User: How does a small helical binder cover a surface where greasy side chains sit among lysines, arginines and exposed backbone groups? The target is large ribosomal subunit protein uL14, and the binder has 65 residues.

Target: MSKRGRGGSAGGKFRISLGLPVGAVINCADNTGAKNLYVIAVHGIKGRLNRLPAAGVGDMFVATVKKGKPELRKKVMPAVVIRQRKPFRRKDGVFIYFEDNAGVIVNNKGEMKGSAITGPVAKECADLWPRIASNASSVA

Starting binder: EDFWSFSPEEIVRIIFENLYRWEKNFEDGEEVERYLRALLEELEEVDDENGAAIREVIERFLEEQ

Backbone model:
């Protein structure tokens, strides 16, 4: 359809429902030693001006680790959402959701701190983040 | 130096952008203040430059309320 005819490629993004408001705690799916991630703030805020900042699959956010290795709990780090429980619509009209909310720790360039990801990575995330896609065991 | 993180300047910008939307979207200042105080608790163990920058912005905002 013309006004929604662009895929998840660079330059054009299909809008999805955002499942992770600030303050959310999500699983950390990488092998860095972080068990979870706390969403402090969302990078490149999406959505309408009069809505709370929230992140969805493929979004970068500012994170802390609440559970995990002590050295990781002492830092504020960028992270990217790879799965969300909140259903969202894809361009083909299918609604999809994941069993959990999950993210992976990255640097500000999108390179992962870890080398492995547990569980699937949403296609929307894999399309935006090549380094995350390369470490994914499956893309859903 | 921490190649794996935001610069302090970047983190301050991100926090300000989010604060603006928090302030516009909560029904009253008490809700914003509750979130910001909870965030300060979440940052208690954090000792890097970005954590310090976030604390400074939040504490200044709360003093002005």
């Amino acid at each position: 359809m013309s006004k929604r005819g662009r895929g998840g490629s660079a330059g054009g993004k299909f809008r999805i429902s955002l499942g992770l408001p600030v303050g959310a705690v999500i699983n950390c799916a990488d092998n860095t030693g972080a068990k979870n991630l706390y969403v402090i703030a969302v990078h490149g805020i999406k959505g309408r001006l009069n809505r709370l900042p929230a992140a969805g699959v493929g979004d970068m956010f500012v994170a802390t680790v609440k559970k995990g290795k002590p050295e990781l709990r002492k830092k504020v780090m960028p992270a990217v959402v790879i799965r969300q429980r909140k259903p969202f619509r894809r361009k083909d009209g299918v609604f999809i959701y994941f069993e959990d909310n999950a993210g992976v720790i990255v640097n500000n360039k999108g390179e992962m701190k870890g080398s492995a990801i547990t569980g699937p990575v949403a296609k929307e995330c894999a399309d935006l983040w090549p380094r995350i896609a390369s470490n994914a065991s499956s893309v859903a | 130096e921490d190649f794996w993180s935001f610069s302090p300047e970047e983190i301050v910008r991100i926090i300000f952008e989010n604060l603006y939307r928090w302030e516009k979207n909560f029904e009253d200042g008490e809700e914003v203040e509750r979130y910001l105080r909870a965030l300060l608790e979440e940052l208690e163990e954090v000792d890097d430059e970005n954590g310090a920058a976030i604390r400074e912005v939040i504490e200044r905002f709360l003093e002005e309320q």

Reply: It has to bury nonpolar surface while leaving polar groups with partners or access to water. Every structure and outcome here is a computed prediction, with no experimental check. Each variant carries one substitution in the binder and is compared with the incumbent, the best design so far.

User: What does p.Phe26Tyr do?

Reply: Binder Phe26, in the loop after helix 1, rests against target Leu52. With tyrosine, predicted affinity falls, so the starting design stays. The new ring still meets Leu52, and the contacts do not explain the loss, though a hydroxyl may be unwelcome in this nonpolar spot.

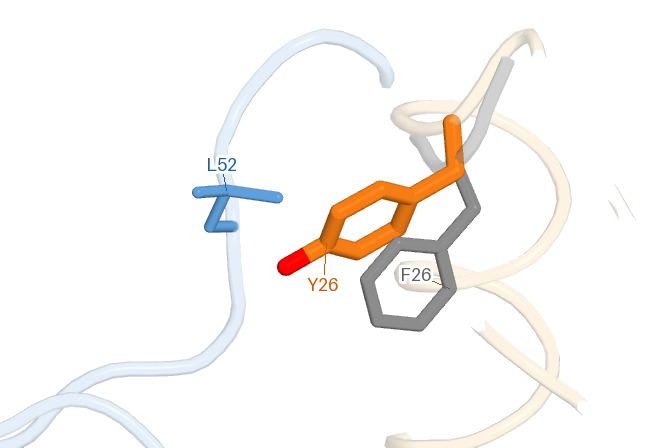
The p.Phe26Tyr site beside target Leu52, with the old side chain gray, the new one orange and target residues blue. Only one of the repeated predictions is pictured each time, with dashes for its possible hydrogen bonds; the description keeps to bonds found in a majority of the models.

User: And p.Phe6Met?

Reply: Phe6, in the binder's opening loop, lies on target Met60, Val62 and Pro78. The substitution is predicted to destabilize the complex. Methionine keeps Pro78 and reaches target Asn108 but leaves Met60 and Val62, while binder Ser5 loses its hydrogen bond to the target backbone. Fresh contacts from binder Phe3 do not compensate. A broad, rigid ring probably covers this patch better than a flexible chain.

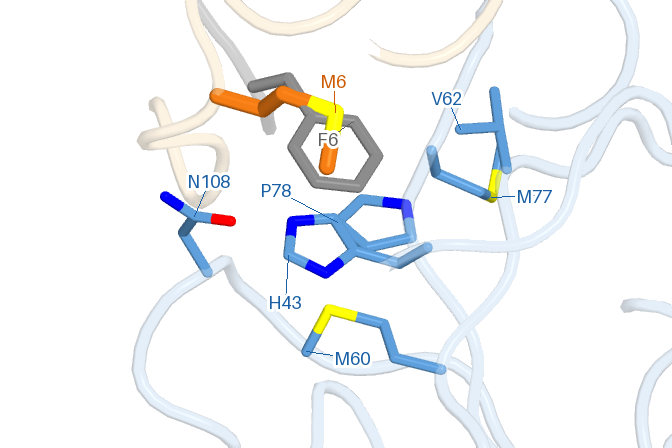
Substitution p.Phe6Met among target Met60, Val62, Pro78 and Asn108.

User: How does p.Asp47Asn fare?

Reply: Binder Asp47, in the loop between helices 2 and 3, touches target Lys74 and shares a backbone-to-backbone hydrogen bond with it. Predicted affinity falls. Asparagine preserves the bond but loses the packing. Since the two side chains are similar in size, removing a negative charge beside a lysine is a plausible cause.

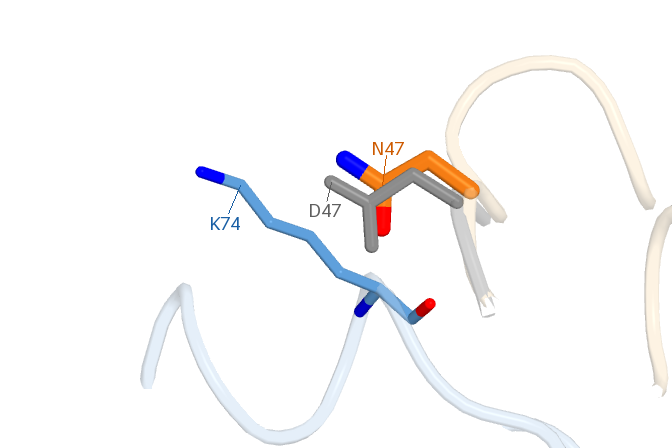
Substitution p.Asp47Asn next to target Lys74.

User: What about p.Asn25Met?

Reply: From helix 1, binder Asn25 hydrogen-bonds to the backbone of target Leu49 and Arg51 and nestles against Asn50, Arg51 and Leu52 in that same loop. Methionine is predicted to destabilize the complex. It retains the packing, but its side chain cannot donate hydrogen bonds, which suggests that this target loop needs a polar partner for its backbone.

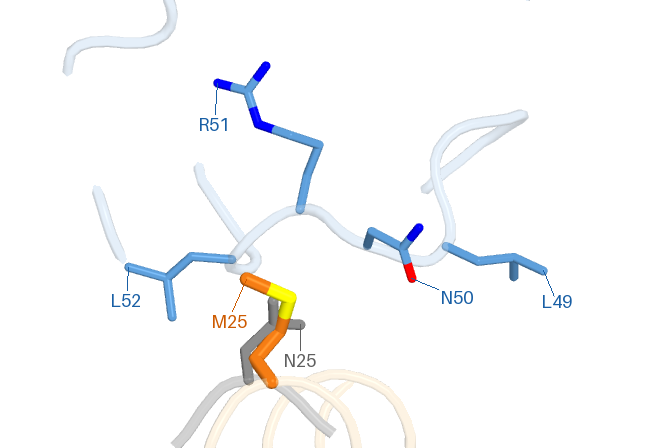
Target Leu49, Asn50, Arg51 and Leu52 around p.Asn25Met.

User: What happens with p.Lys24Leu?

Reply: Lys24, in the binder's helix 1, has no lasting contact with the target. Predicted affinity falls in this variant. Leucine does reach target Leu49, while neighboring binder Asn25 slips off target Leu52 and binder Trp22 picks it up. These shifts give no clear cause; a largely exposed position may simply suit lysine better.

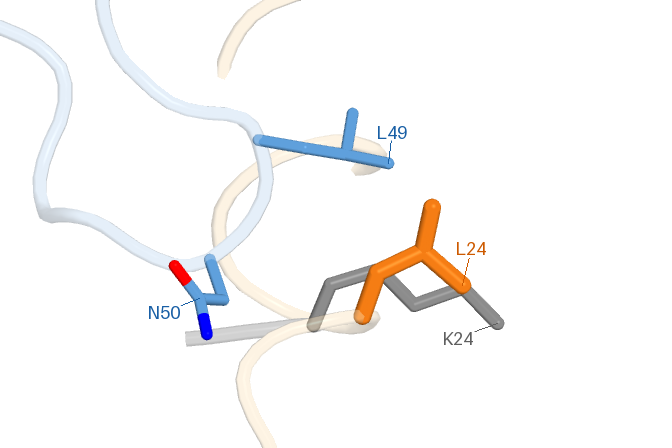
Substitution p.Lys24Leu near target Leu49 and Asn50.

User: And p.Glu42Leu?

Reply: Binder Glu42, on helix 2, lies against target Tyr38 and Lys66 and forms a salt bridge with the lysine. The change is predicted to destabilize the complex, leaving the starting design as the incumbent. Leucine touches both residues but cannot pair with a charge, so the missing salt bridge is the likely cost.

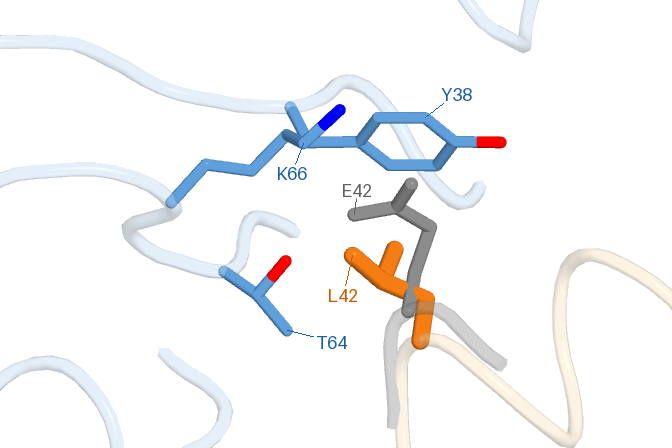
Target Tyr38, Thr64 and Lys66 around p.Glu42Leu.

User: What does p.Tyr35Arg do?

Reply: Binder Tyr35, also on helix 2, touches target Val22 and hydrogen-bonds to the backbone of target Ile40. Predicted affinity rises, and this variant becomes the incumbent. Arginine itself makes no persistent target contact. Elsewhere, binder Leu39 gains target Tyr38 and binder Val46 gains target Val76, which binder Asn50 releases. Removing the ring may let helix 2 and the following loop settle more favorably, although the contacts only hint at this.

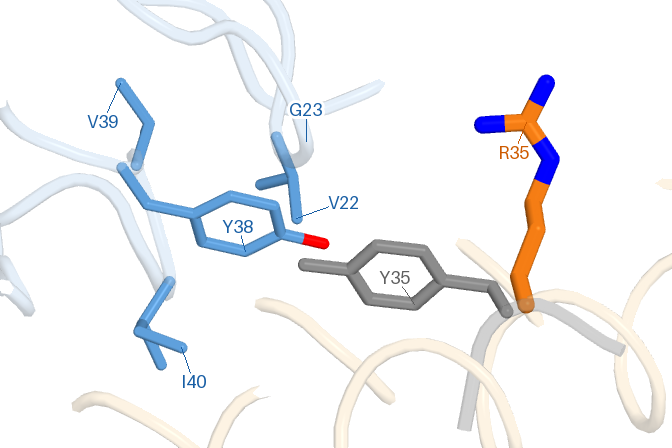
Substitution p.Tyr35Arg near target Val22, Tyr38 and Ile40.

User: With Arg35 carried forward, how does p.Asp48Met fare?

Reply: Binder loop residue Asp48 leans on target Lys75 and hydrogen-bonds to the backbone of target Val76. Predicted affinity falls sharply. The variant cannot be placed reliably on the target, so its contacts are unknown. A long nonpolar side chain may be incompatible with the shape or polar surroundings of this loop.

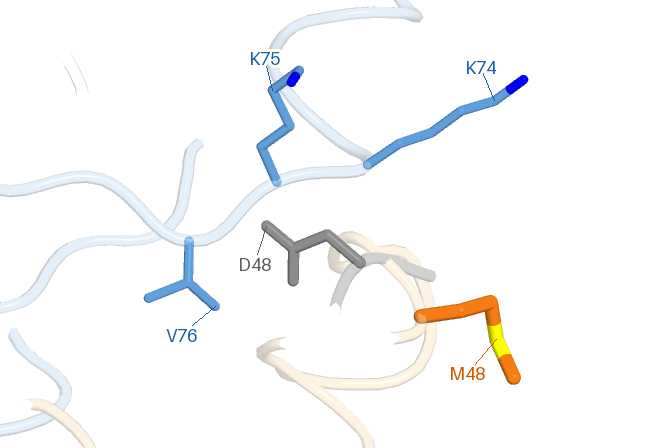
The p.Asp48Met variant laid onto the incumbent's pose, beside target Lys74, Lys75 and Val76.

User: What about p.Leu39Ala?

Reply: Leu39, on the binder's helix 2, covers target Tyr38 and Ile40. Alanine is predicted to destabilize the complex greatly. Its methyl group hardly reaches either residue, probably leaving a gap over the nonpolar face of this target strand.

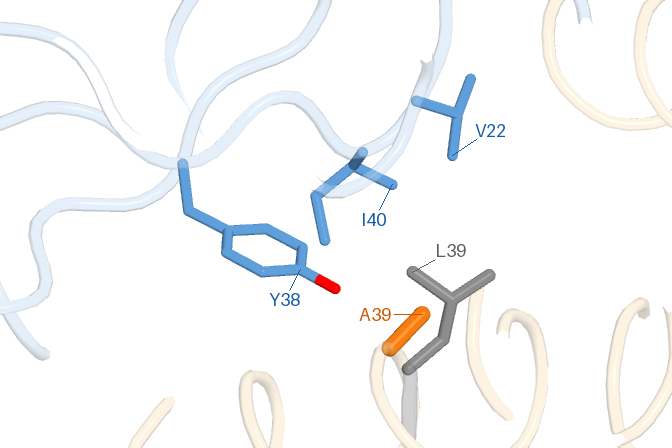
Substitution p.Leu39Ala opposite target Val22, Tyr38 and Ile40.

User: And p.Val46Asp?

Reply: Binder Val46, in the loop after helix 2, sits against target Lys74, Lys75 and Val76. Predicted affinity falls steeply. Aspartate hydrogen-bonds to target Thr64 and still touches Lys74 and Val76, but it leaves Lys75, and binder Leu39 loses target Ile40. Despite the nearby lysines, partly burying a carboxylate likely costs more than the new bond returns.

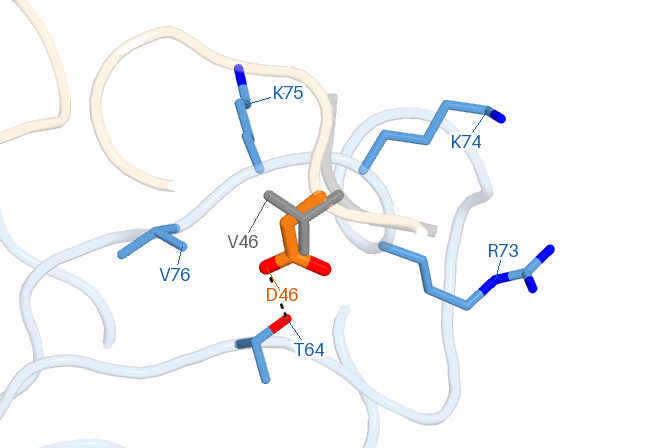
Target Thr64, Lys74, Lys75 and Val76 around p.Val46Asp.

User: What happens with p.Tyr20Arg?

Reply: In the incumbent, Tyr20 of helix 1 contacts target Leu49. This substitution is predicted to destabilize the complex. Arginine finds no stable partner on the target, so the loss probably reflects uncovering the leucine, perhaps with some repulsion from that arginine-bearing target loop.

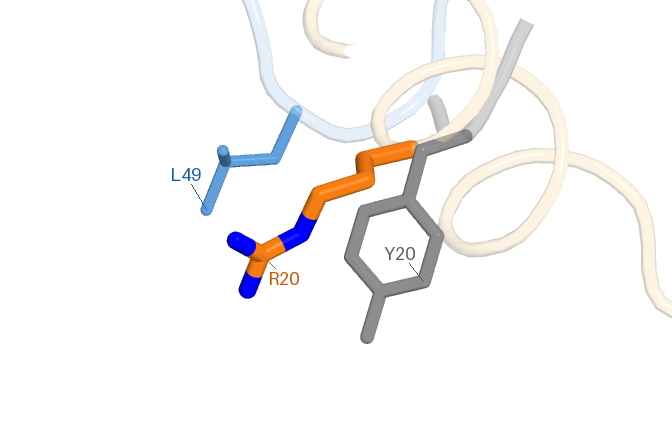
Substitution p.Tyr20Arg beside target Leu49.

User: How does p.Ile54Trp fare?

Reply: Binder Ile54, on helix 3, touches target Val76. There is a large fall in predicted affinity. Tryptophan spreads across target Ile40, Ala41, Val62 and Val76, but binder Phe6 loses target Met60 and binder Ile11 loses target Val62. The bulky ring may act as a wedge, gaining its own contacts while prying other binder residues away.

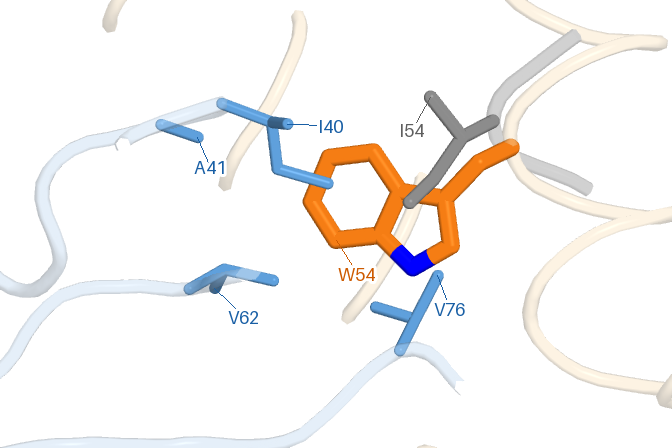
Target Ile40, Ala41, Val62 and Val76 around p.Ile54Trp.

User: What does p.Val46Met do?

Reply: It replaces the binder valine lying along target Lys74, Lys75 and Val76. Predicted affinity falls. Methionine keeps those neighbors and adds target Thr64, but the salt bridge between binder Glu45 and target Arg73 disappears. Together with the larger penalty for aspartate, this suggests a site suited to something both compact and nonpolar.

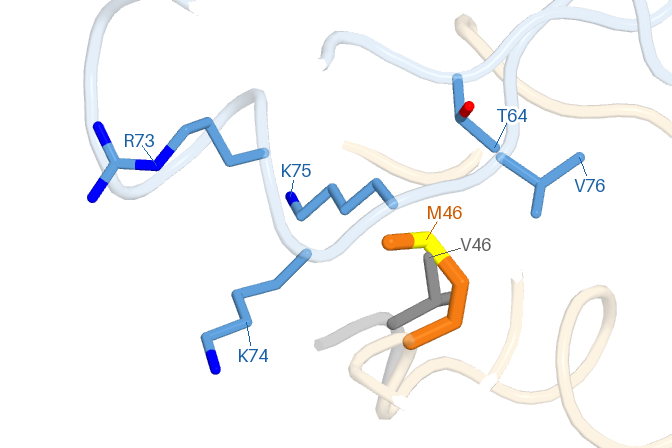
Substitution p.Val46Met with target Thr64 and Arg73 through Val76.

User: And p.Phe26Leu?

Reply: Binder Phe26 still rests on target Leu52. Leucine is predicted to stabilize the complex, and it joins Arg35 in the new incumbent. It touches the same target residue, so the contacts leave the gain unexplained. Given the tyrosine result, a smaller aliphatic group may fit here more comfortably than a ring.

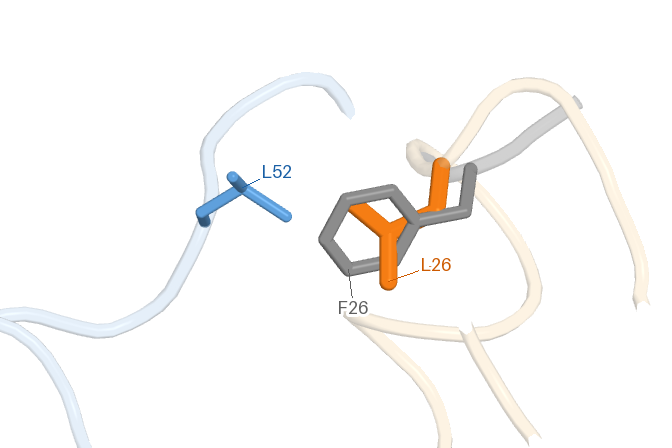
Substitution p.Phe26Leu beside target Leu52.

User: What about p.Asp47Glu?

Reply: In this incumbent, binder Asp47 meets target Lys74 only through their backbone hydrogen bond. Predicted affinity is essentially unchanged, and aspartate stays. Glutamate keeps the bond and adds packing against the lysine. Because glutamate is tolerated and asparagine is penalized, charge seems to matter more than length.

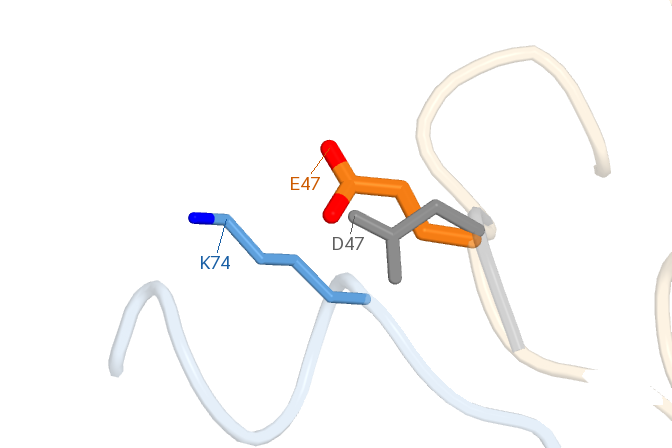
Substitution p.Asp47Glu next to target Lys74.

User: How does p.Leu39Ala fare on this incumbent?

Reply: Binder Leu39 again spans target Tyr38 and Ile40. Predicted affinity falls heavily. Alanine only grazes them, as before, which supports the inference that this position needs enough nonpolar bulk to reach the strand, whether binder position 26 holds phenylalanine or leucine.

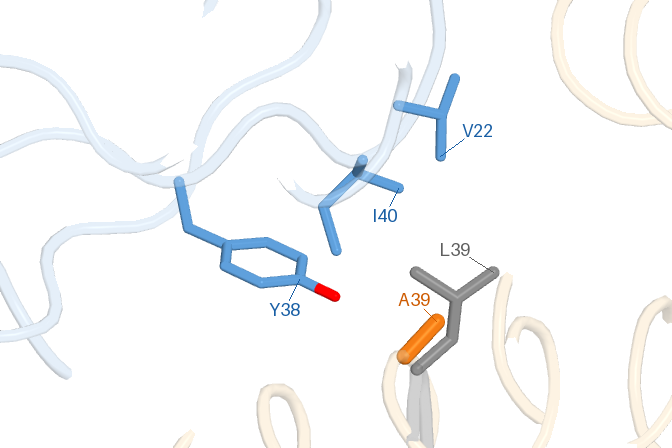
Target Val22, Tyr38 and Ile40 facing p.Leu39Ala.

User: What happens with p.Asn18Met?

Reply: Binder Asn18, on helix 1, fits among target Ala41, Ile45 and Pro53 and hydrogen-bonds to the backbone of target Val42. The substitution is predicted to destabilize the complex. Methionine touches target Val22 and Ala41, giving up the hydrogen bond, Ile45 and Pro53. Though the surroundings look greasy, the backbone group among them probably favors a short polar partner.

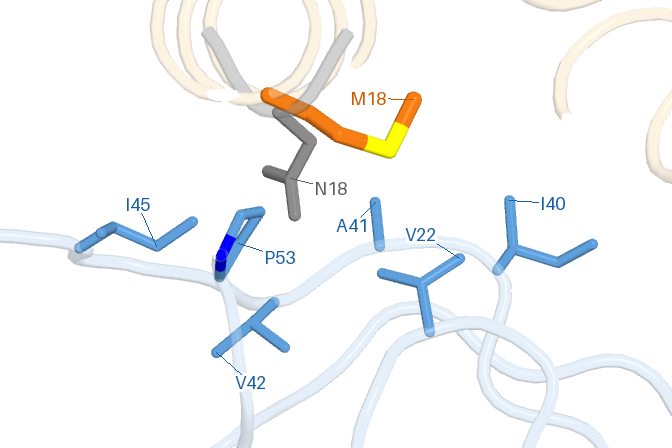
Substitution p.Asn18Met among target Val22, Ala41, Val42, Ile45 and Pro53.

User: And p.Asp48Ser?

Reply: Binder Asp48 still contacts target Lys75 and bonds to the backbone of target Val76. Predicted affinity holds about level, so the incumbent is retained. Serine merely brushes target Lys74 and Val76, while binder Glu42 gains a hydrogen bond to target Thr64. Aspartate's own contacts thus appear dispensable, and the methionine penalty more likely comes from size or hydrophobicity.

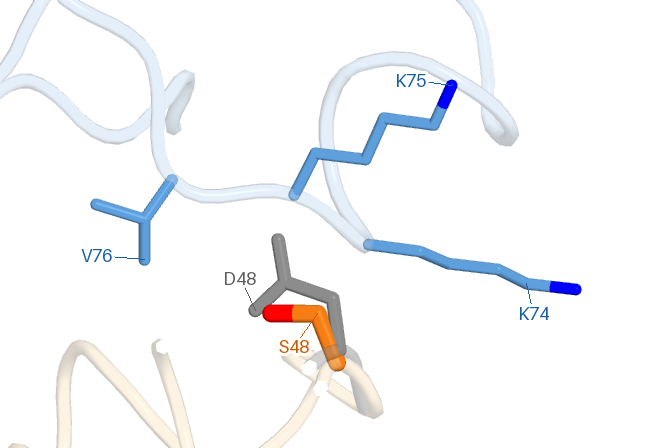
Substitution p.Asp48Ser beside target Lys74, Lys75 and Val76.

User: Which design is best overall?

Reply: It is the one carrying p.Tyr35Arg and p.Phe26Leu. Its predicted affinity is far above that of the starting design, and its interface is modelled with confidence.

Final binder: EDFWSFSPEEIVRIIFENLYRWEKNLEDGEEVERRLRALLEELEEVDDENGAAIREVIERFLEEQ

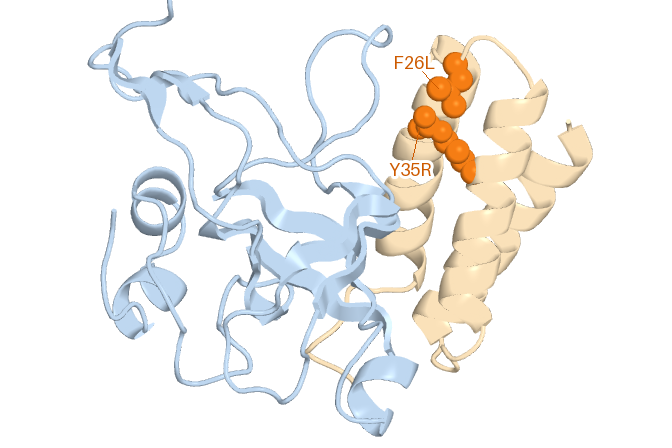
The whole final complex, with the target pale blue, the binder pale orange and the side chains from p.Phe26Leu and p.Tyr35Arg as orange spheres.

User: What does this target want from a binder?

Reply: The predictions favor nonpolar side chains of closely matched size. These are binder Phe6 over target Met60, Val62 and Pro78; binder Leu39 over target Tyr38 and Ile40; and binder Val46 and Ile54 around target Val76. Binder Tyr20 covers target Leu49, and leucine is the preferred residue tried at binder position 26, against target Leu52. At binder position 35, arginine is favored over tyrosine even without a direct contact.

They also favor specific polar partners: the amides of binder Asn18 and Asn25 for target backbone groups, binder Glu42 for target Lys66, and either acidic residue at binder position 47, near target Lys74. Binder position 48 accepts a small polar residue, aspartate or serine.

The largest predicted penalties in the binder come from shrinking Leu39, charging Val46, putting tryptophan at position 54 or placing methionine at position 48. Trading the amide hydrogen bonds or the Glu42 salt bridge for plain hydrophobic contact is also disfavored, and touching more of the target does not by itself raise predicted affinity.